A helical minibinder against a rhodanese domain-containing protein

This site asks one small protein to deal with two kinds of chemistry. The target, a rhodanese domain-containing protein from Sauria, offers a leucine-rich helix near its N-terminus and a second surface where nonpolar side chains lie among arginines and glutamates. A binder has to cover the hydrocarbon without leaving charged groups stranded from water.

Target sequence: MPLSRPVCQLQKLLGQAGRSLGLARVSSTPAPGSMDRGNVISHKDMKALVDSGKARIIDVRLPGEVANGHIANSVNIPVAEVEEALKMDPEAFKMKYRMDKPQMDDENLIFYCQRGRRAAQATEIAITLGYAKARNYEGSYKEWSEKEGK

Starting binder, with three helices and 63 residues: SPEEEEDERFLERYFREMAEKFESGEYSAYKALKDYLRAYRRLRSPRAKRRLARAFREFLSEV

Structure prediction before any mutation:
């Protein structure tokens, strides 16, 4: 059956709106003398962290997406919940997500989603809250599934 | 079932109202993801949850 007119309209509007999701406020061109090269991680470095078991990996996709496959040992916190989750006291966070709440200086806090846009949003939220070393796995699950054979 | 009928009526209203919010100009993909999550958790029938997810599938594959 073809999609109803309201659903087709919504799908078009979502496509248009999604182009701006996760755009960073900072310039893409580094300032002279800047030591910060951004808060991103490559597939190679992501795989090394996953294999070492030291990564704190947060999948910011919706629950239905995670059911179809996810990066091993990731914890699902949809992007719409990330700000509230990171503001929780540590005991509440551990009870809800079954993971120790990351420390603000954690070098291994990584966000990913499907294509990196929601993860960029989550990374920006985390940095604003004081998690200065949070990183976005930009390739996200699309790249992971292609390279890891899933 | 009464739950399935209630969920389907909710979804029809939800899709219409969300499209209207986008057309009004002060709604965003991020806010739509917040609304999606609230709807997903409210729905009881697996069929209704799949219908909600299907409406967003192409969008979610791109973000």
């Amino acid at each position: 059956m073809p999609l109803s007119r309201p659903v087709c309209q919504l799908q078009k509007l979502l496509g248009q709106a999604g182009r701006s999701l996760g755009l960073a406020r900072v310039s893409s061109t580094p300032a002279p003398g800047s030591m910060d090269r951004g808060n991103v991680i490559s597939h190679k470095d992501m795989k090394a962290l996953v294999d070492s078991g030291k990564a704190r990996i947060i999948d910011v996709r919706l629950p239905g997406e995670v059911a179809n496959g996810h990066i091993a040992n990731s914890v699902n916190i949809p992007v719409a919940e990330v700000e509230e989750a990171l503001k929780m006291d540590p005991e509440a966070f551990k009870m809800k997500y079954r993971m120790d709440k990351p420390q603000m200086d954690d070098e291994n806090l990584i966000f990913y989603c499907q294509r990196g846009r929601r993860a960029a949003q989550a990374t920006e939220i985390a940095i604003t809250l004081g998690y200065a070393k949070a990183r976005n796995y930009e390739g996200s699950y699309k790249e992971w599934s292609e390279k890891e054979g899933k | 079932s009464p739950e399935e009928e209630e969920d389907e009526r909710f979804l029809e209203r939800y899709f219409r109202e969300m499209a209207e919010k986008f057309e009004s100009g002060e709604y965003s993909a991020y806010k739509a993801l917040k609304d999606y999550l609230r709807a997903y958790r409210r729905l009881r029938s697996p069929r209704a949850k799949r219908r909600l997810a299907r409406a967003f599938r192409e969008f979610l594959s791109e973000v």

All structures and outcomes here are computed rather than measured, and each comparison rests on an assessment of the predicted interface. Every candidate carries several swaps in the binder and is compared with the parent sequence, meaning the best design so far.

1. The first candidate combines F15Y, K34R, L37K and E62Q and is far less likely to bind, by the model. No reliable bound arrangement emerges. In the parent, binder Leu37 rests against target Pro63, Pro78 and Glu81, and a lysine there may bring charge onto the nonpolar proline rings. Binder Phe15 and Lys34 also touch the target, so the cause remains open.

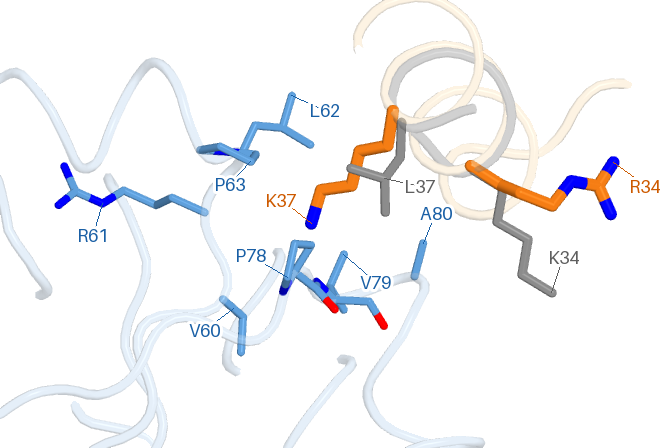
L37K and K34R overlaid on the parent's pose near target Pro63, Pro78 and Ala80, with old side chains gray, new ones orange and target residues blue. Each close-up shows one of several predicted models, with close polar atoms joined by dashes; the discussion ignores those that don't recur across predictions.

2. With K34Y and F56Y, the predicted chance of binding falls sharply, and the model cannot settle on a placement. Binder Lys34 ordinarily lies against target Ala80, and binder Phe56 against target Leu14. The first swap may add too much bulk, while the second may bury a hydroxyl without a hydrogen-bond partner.

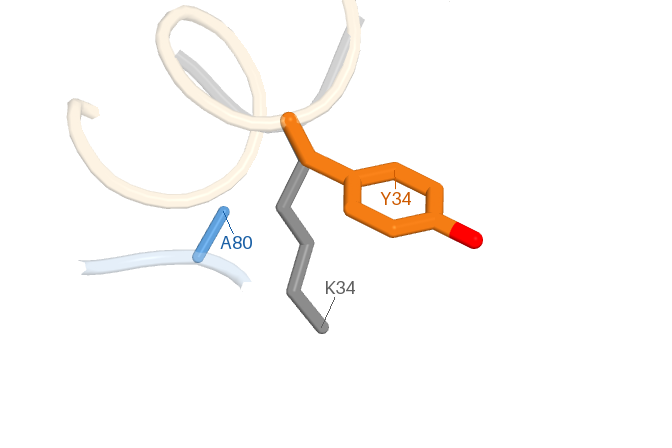
K34Y overlaid on the parent's pose beside target Ala80.

3. A55L and L60M together make binding much less likely in the model. The parent's Ala55 forms a backbone hydrogen bond with target Gln11, and its Leu60 contacts target Leu62, Glu65 and Arg118. Both replacements are nonpolar, and these contacts do not explain why the complex becomes uncertain.

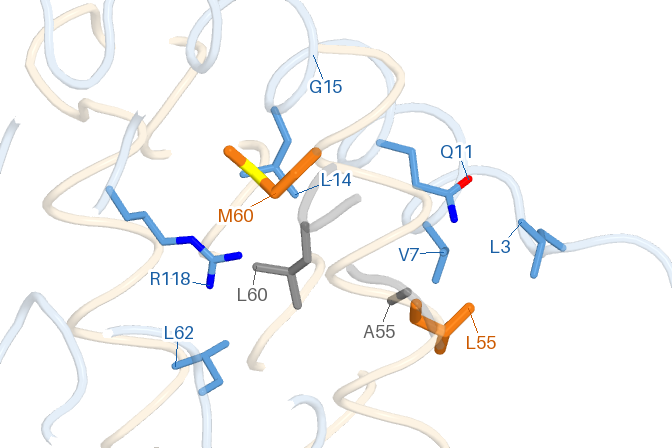
L60M and A55L in the parent's frame, with target Gln11, Leu14, Leu62 and Arg118.

4. The candidate bearing F56Y and V63E is also far less likely to bind, by the model, with no dependable pose. Binder Val63 nestles among target Leu21, Arg117 and Arg118 and pairs its backbone with both arginines. Glutamate might seem suited to such neighbors, but could fit poorly beside the leucine. The recurring tyrosine near target Leu14 is equally suspect.

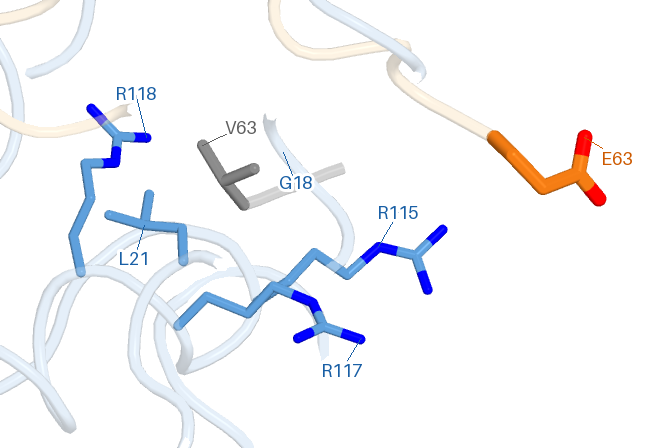
V63E superimposed on the parent's pose among target Leu21, Arg115, Arg117 and Arg118.

5. Swapping in M18H and S61A greatly lowers the modelled likelihood of binding and leaves the docking unresolved. Histidine puts a polar ring where binder Met18 covers target Leu10, a plausible mismatch. Binder Ser61 has a hydrogen bond to target Arg115, but that involves backbone atoms and need not vanish with the hydroxyl.

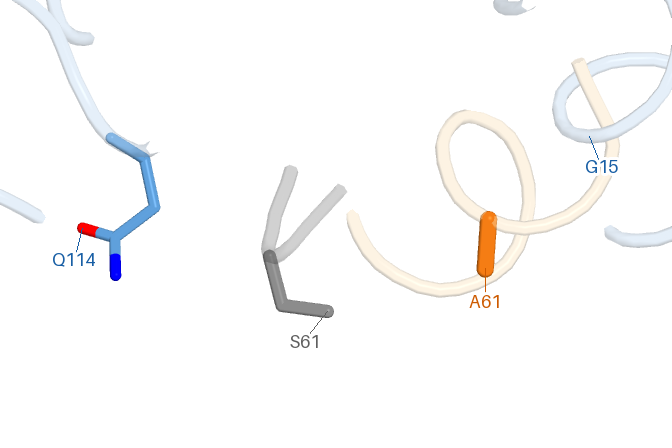
S61A overlaid on the parent's pose, with target Gly15 and Gln114.

6. A29M, Y40L, R41M and L60E yield a candidate that the model finds much less likely to bind. It has no credible pose. Methionine cannot reproduce the salt bridge from binder Arg41 to target Glu81, and a glutamate at binder position 60 may repel target Glu65. The other swaps reshape contacts with target Ala17, Leu21 and Pro63, so the damage could have several sources.

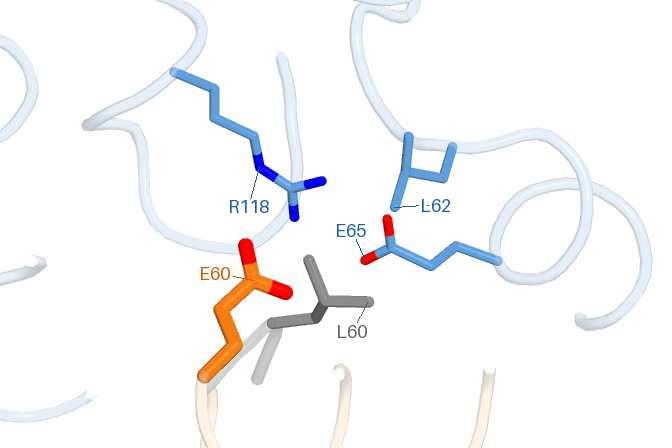
L60E in the parent's frame, near target Leu62, Glu65 and Arg118.

7. For F22H with Y36H, binding is predicted to be far less likely, and the binder's position is uncertain. The parent's Phe22 spreads across target Leu10, Leu13, Leu14 and Ala17, while its Tyr36 leans on target Leu62. Histidine is aromatic but smaller and more polar, and probably covers these leucines poorly.

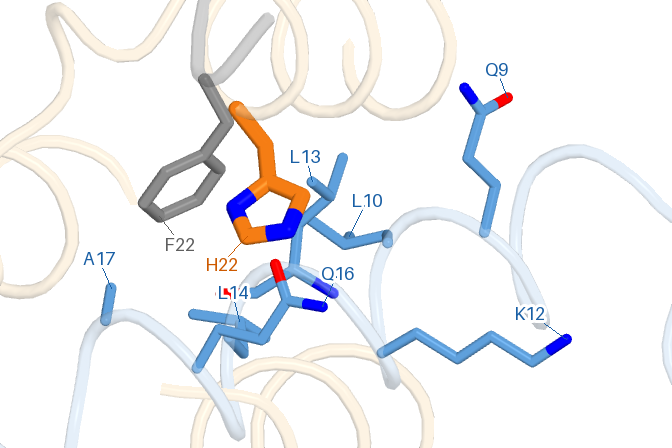
F22H superimposed on the parent's pose along target Leu10, Leu13, Leu14 and Ala17.

8. L33I and E62F bring a steep drop in the modelled chance of binding, with no trustworthy complex. Binder Leu33 contacts target Arg118, and isoleucine, which branches closer to the backbone, may fit differently. Binder Glu62 only grazes target Arg115 and Arg117, though losing its negative charge near them could matter.

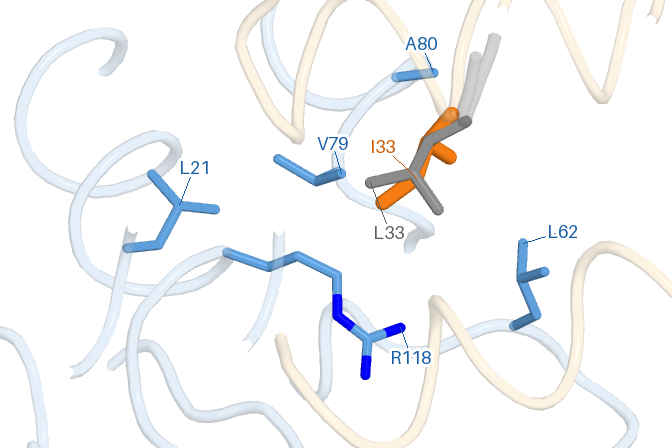
L33I with target Leu21, Leu62, Val79, Ala80 and Arg118.

9. The next candidate carries A19S, F22V, R54Y and A55L and is much less likely to bind, by the model. Its placement is unreliable. Valine has too little reach to replace the ring of binder Phe22 along the target's leucines, a reasonable suspicion that the accompanying swaps near target Gln9 and Gln11 prevent confirming.

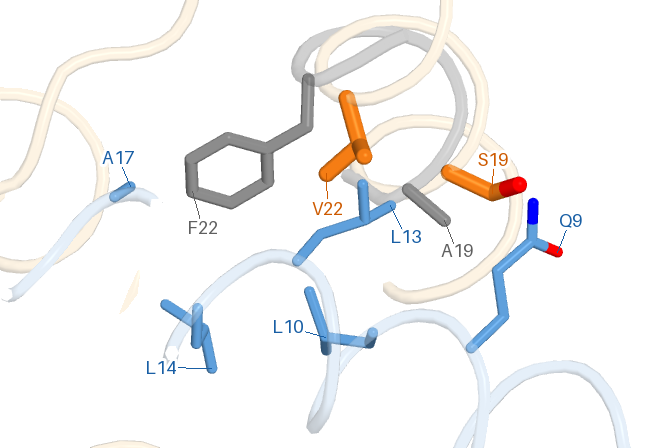
F22V and A19S overlaid on the parent's pose, with target Gln9, Leu10, Leu13 and Leu14.

10. Pairing A19P with L33M makes predicted binding far less likely and gives no firm pose. Binder Ala19 sits within the first helix, against target Gln9. Proline lacks the amide hydrogen that a helix needs and may distort this segment, although the altered side chain beside target Arg118 could also contribute.

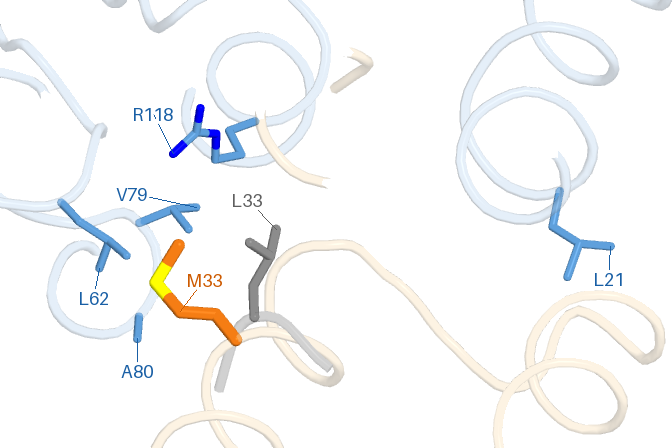
L33M shown with target Leu21, Leu62, Val79, Ala80 and Arg118.

11. With Y30M, R54F, L60M and V63T, the candidate is more likely to bind, by the model, and becomes the parent sequence. Binder Met30 keeps the tyrosine's contacts with target Val79 and Gln121 and trades Ala80 for Leu21. Where binder Arg54 only brushed target Gln11, Phe54 forms a backbone hydrogen bond with it and reaches target Leu3. Binder Met60 keeps the leucine's partners.

Binder Thr63 resembles valine in shape but carries a hydroxyl. It gains a hydrogen bond to target Arg118, extends the backbone pairing to Arg115, and contacts Gly18 in place of Leu21. Binder Leu33 meanwhile loses touch with target Arg118. The added nonpolar cover and hydrogen bonding plausibly explain the gain, but no single swap can be credited.

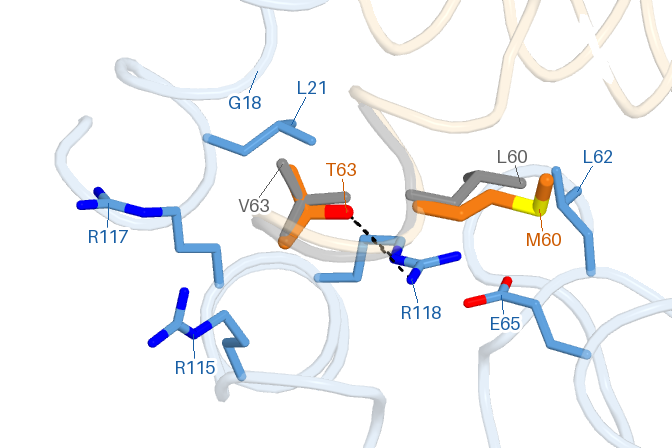
V63T and L60M among target Gly18, Leu62, Glu65, Arg115, Arg117 and Arg118.

12. Against this new parent, F15V and Y36D leave the candidate far less likely to bind in the model, without a convincing pose. Each removes an aromatic ring from a nonpolar contact. Valine probably covers less of target Val7 and Leu10, and aspartate would put a charge beside target Leu62.

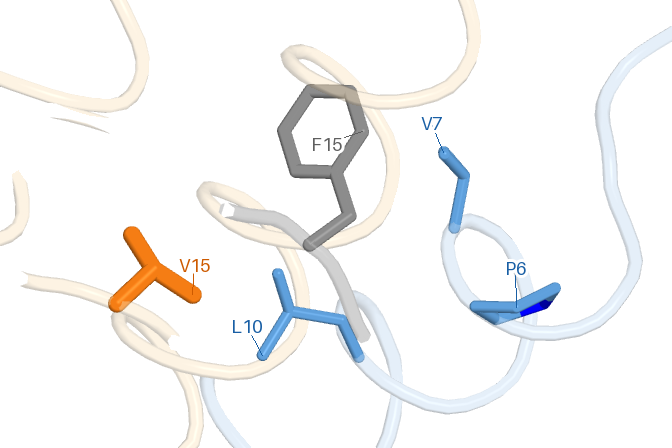
F15V in the parent's frame, beside target Pro6, Val7 and Leu10.

13. A19E, K34R, M60L and T63V make binding less likely, by the model, and the parent stays. Here the new contacts can be read. Binder Glu19 forms a salt bridge with target Arg5, and binder Arg34 settles against target Ala80, both from positions that had only glancing contact.

However, binder Leu60 only skims target Leu62, Glu65 and Arg118. Binder Val63 regains target Leu21 but loses the threonine's hydrogen bond to Arg118 and the backbone pairing with Arg115 and Arg117. Other contacts come and go, including a lost hydrogen bond from binder Glu23 to target Gln9. The looser C-terminus seems to outweigh the added salt bridge.

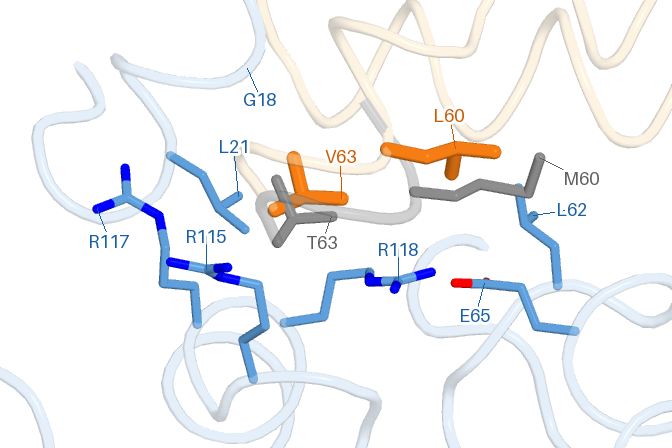
T63V and M60L with target Leu21, Leu62, Glu65, Arg115, Arg117 and Arg118.

14. When L37E accompanies M60L, the computed likelihood of binding falls a long way and no clear pose remains. Binder Leu37 fills a patch formed by target Leu62, Pro63, Pro78 and Glu81. A carboxylate there would face both hydrocarbon and a like charge. Since candidate 13 holds a pose with M60L, the glutamate is the stronger suspect.

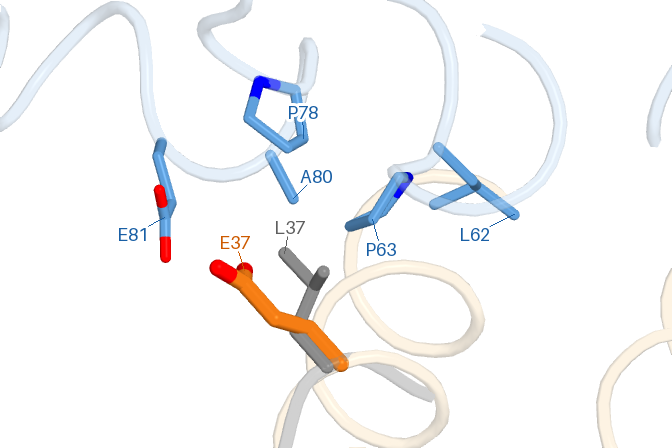
L37E overlaid on the parent's pose among target Leu62, Pro63, Pro78 and Glu81.

15. The model rates the K34Y and Y36W candidate far less likely to bind and cannot place it securely. Binder Lys34 now makes only light contact with target Ala80, while binder Tyr36 still rests on target Leu62. Larger side chains may crowd this stretch of the second helix, though the contacts do not establish that.

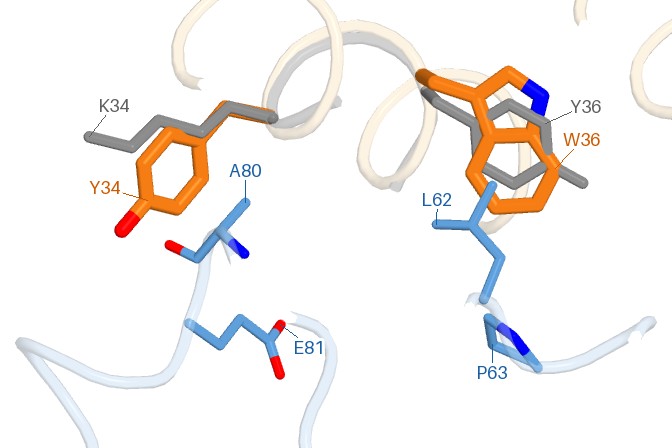
Y36W and K34Y superimposed on the parent's pose, with target Leu62, Pro63, Ala80 and Glu81.

16. M30Y, L37R, F54R and T63V give a large decline in the predicted chance of binding, and the complex is again poorly defined. Three swaps restore starting residues, undoing most of candidate 11. The remaining one puts arginine on the target's Pro63 and Pro78 patch. Lysine, glutamate and arginine at binder position 37 have now all accompanied large losses, suggesting that charge of either sign is unwelcome.

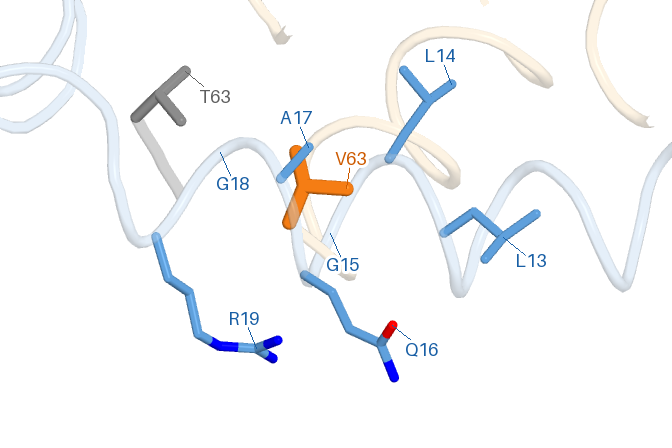
T63V overlaid on the parent's pose, with target Leu14, Gly15, Ala17, Gly18 and Arg19.

17. A candidate with A19E, R57Y, M60L and T63V is much less likely to bind, by the model, and lacks a reliable pose. It resembles candidate 13, adding R57Y and omitting K34R. The reversions may again loosen the hold on target Arg118, but binder Arg57 has no consistent target partner, so the contacts leave the deeper loss unexplained.

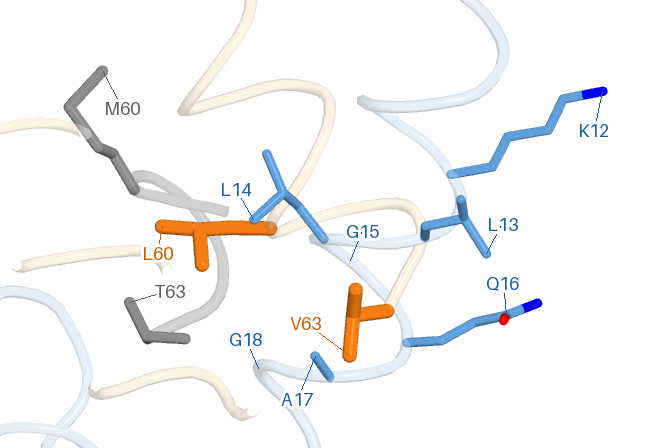
T63V and M60L in the parent's frame, with target Leu13, Leu14, Ala17 and Gly18.

18. R41L and R51I make the binder far less likely to bind in the prediction, with its docking uncertain. Binder Arg51 has no lasting contact in the parent, whereas Arg41 pairs with target Glu81. As in candidate 6, removing that salt bridge is a plausible cause, though it is never tested alone.

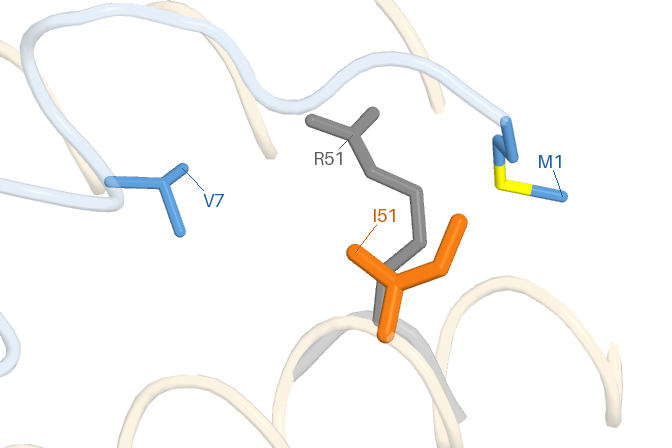
R51I superimposed on the parent's pose near target Met1 and Val7.

19. F15Y with A55L is more likely to bind, by the model, and both swaps are kept. Binder Tyr15 preserves the ring's contacts with target Val7 and Leu10. Binder Ala55 had scarcely reached the target helix, whereas Leu55 lies against its Leu10 and Leu14, plausibly filling spare room. Binder Met18 gains contact with target Leu14 and binder Glu62 forms a salt bridge with target Arg19, while the hydrogen bond from binder Glu23 to target Gln9 disappears.

Both swaps appeared earlier in candidates that fared badly. Notably, A55L and L60M, the whole of candidate 3, now coexist, so their value appears to depend on the surrounding sequence.

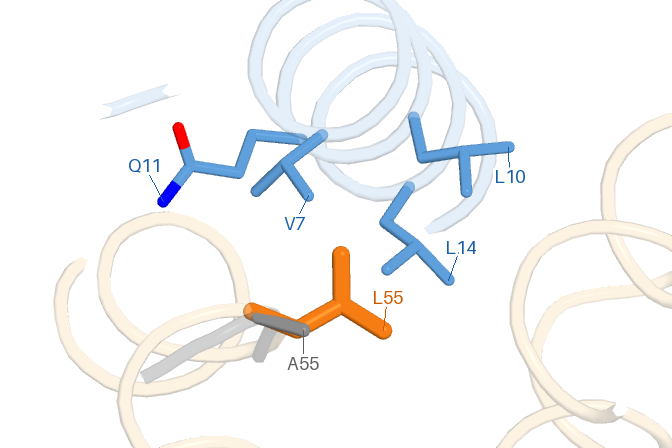
A55L with target Val7, Leu10, Gln11 and Leu14.

Candidate 19 is the best design overall, carrying F15Y, Y30M, R54F, A55L, L60M and V63T. By the model it is far more likely to bind than the starting design, and its interface is predicted with confidence.

Final binder: SPEEEEDERFLERYYREMAEKFESGEYSAMKALKDYLRAYRRLRSPRAKRRLAFLFREFMSET

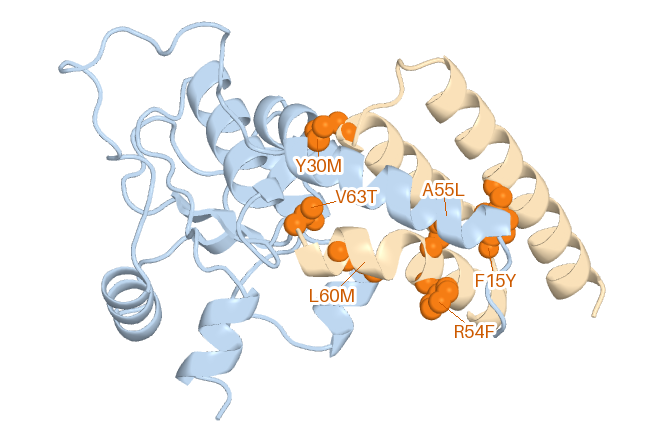
The whole final complex, with the target pale blue, the binder pale orange and side chains that differ from the start as orange spheres.

Along the target's N-terminal helix, the predictions favor broad nonpolar cover. Aromatic rings at binder positions 15, 22, 56 and 59, together with Met18 and Leu55, cover target Val7, Leu10, Leu13, Leu14 and Leu21. Binder Phe54 extends this surface to target Leu3, and Ala29 and Met30 also meet target Leu21.

On the second surface, they favor leucine at binder position 37, with Leu33, Tyr36 and Tyr40 nearby, against target Leu62, Pro63 and Pro78. Charges appear useful where they have a partner, as binder Arg41 does in target Glu81 and binder Glu62 in target Arg19. At the C-terminus, they favor methionine at binder position 60 and a small hydrogen-bonding threonine at 63, both engaging target Arg118.

The predictions argue against charge at binder position 37, smaller side chains at 15, 22 and 36, acid at 60, proline within the first helix, and removal of Arg41. Because every swap is tested in company, these preferences are inferences, and whether any of the designs binds in reality remains unknown.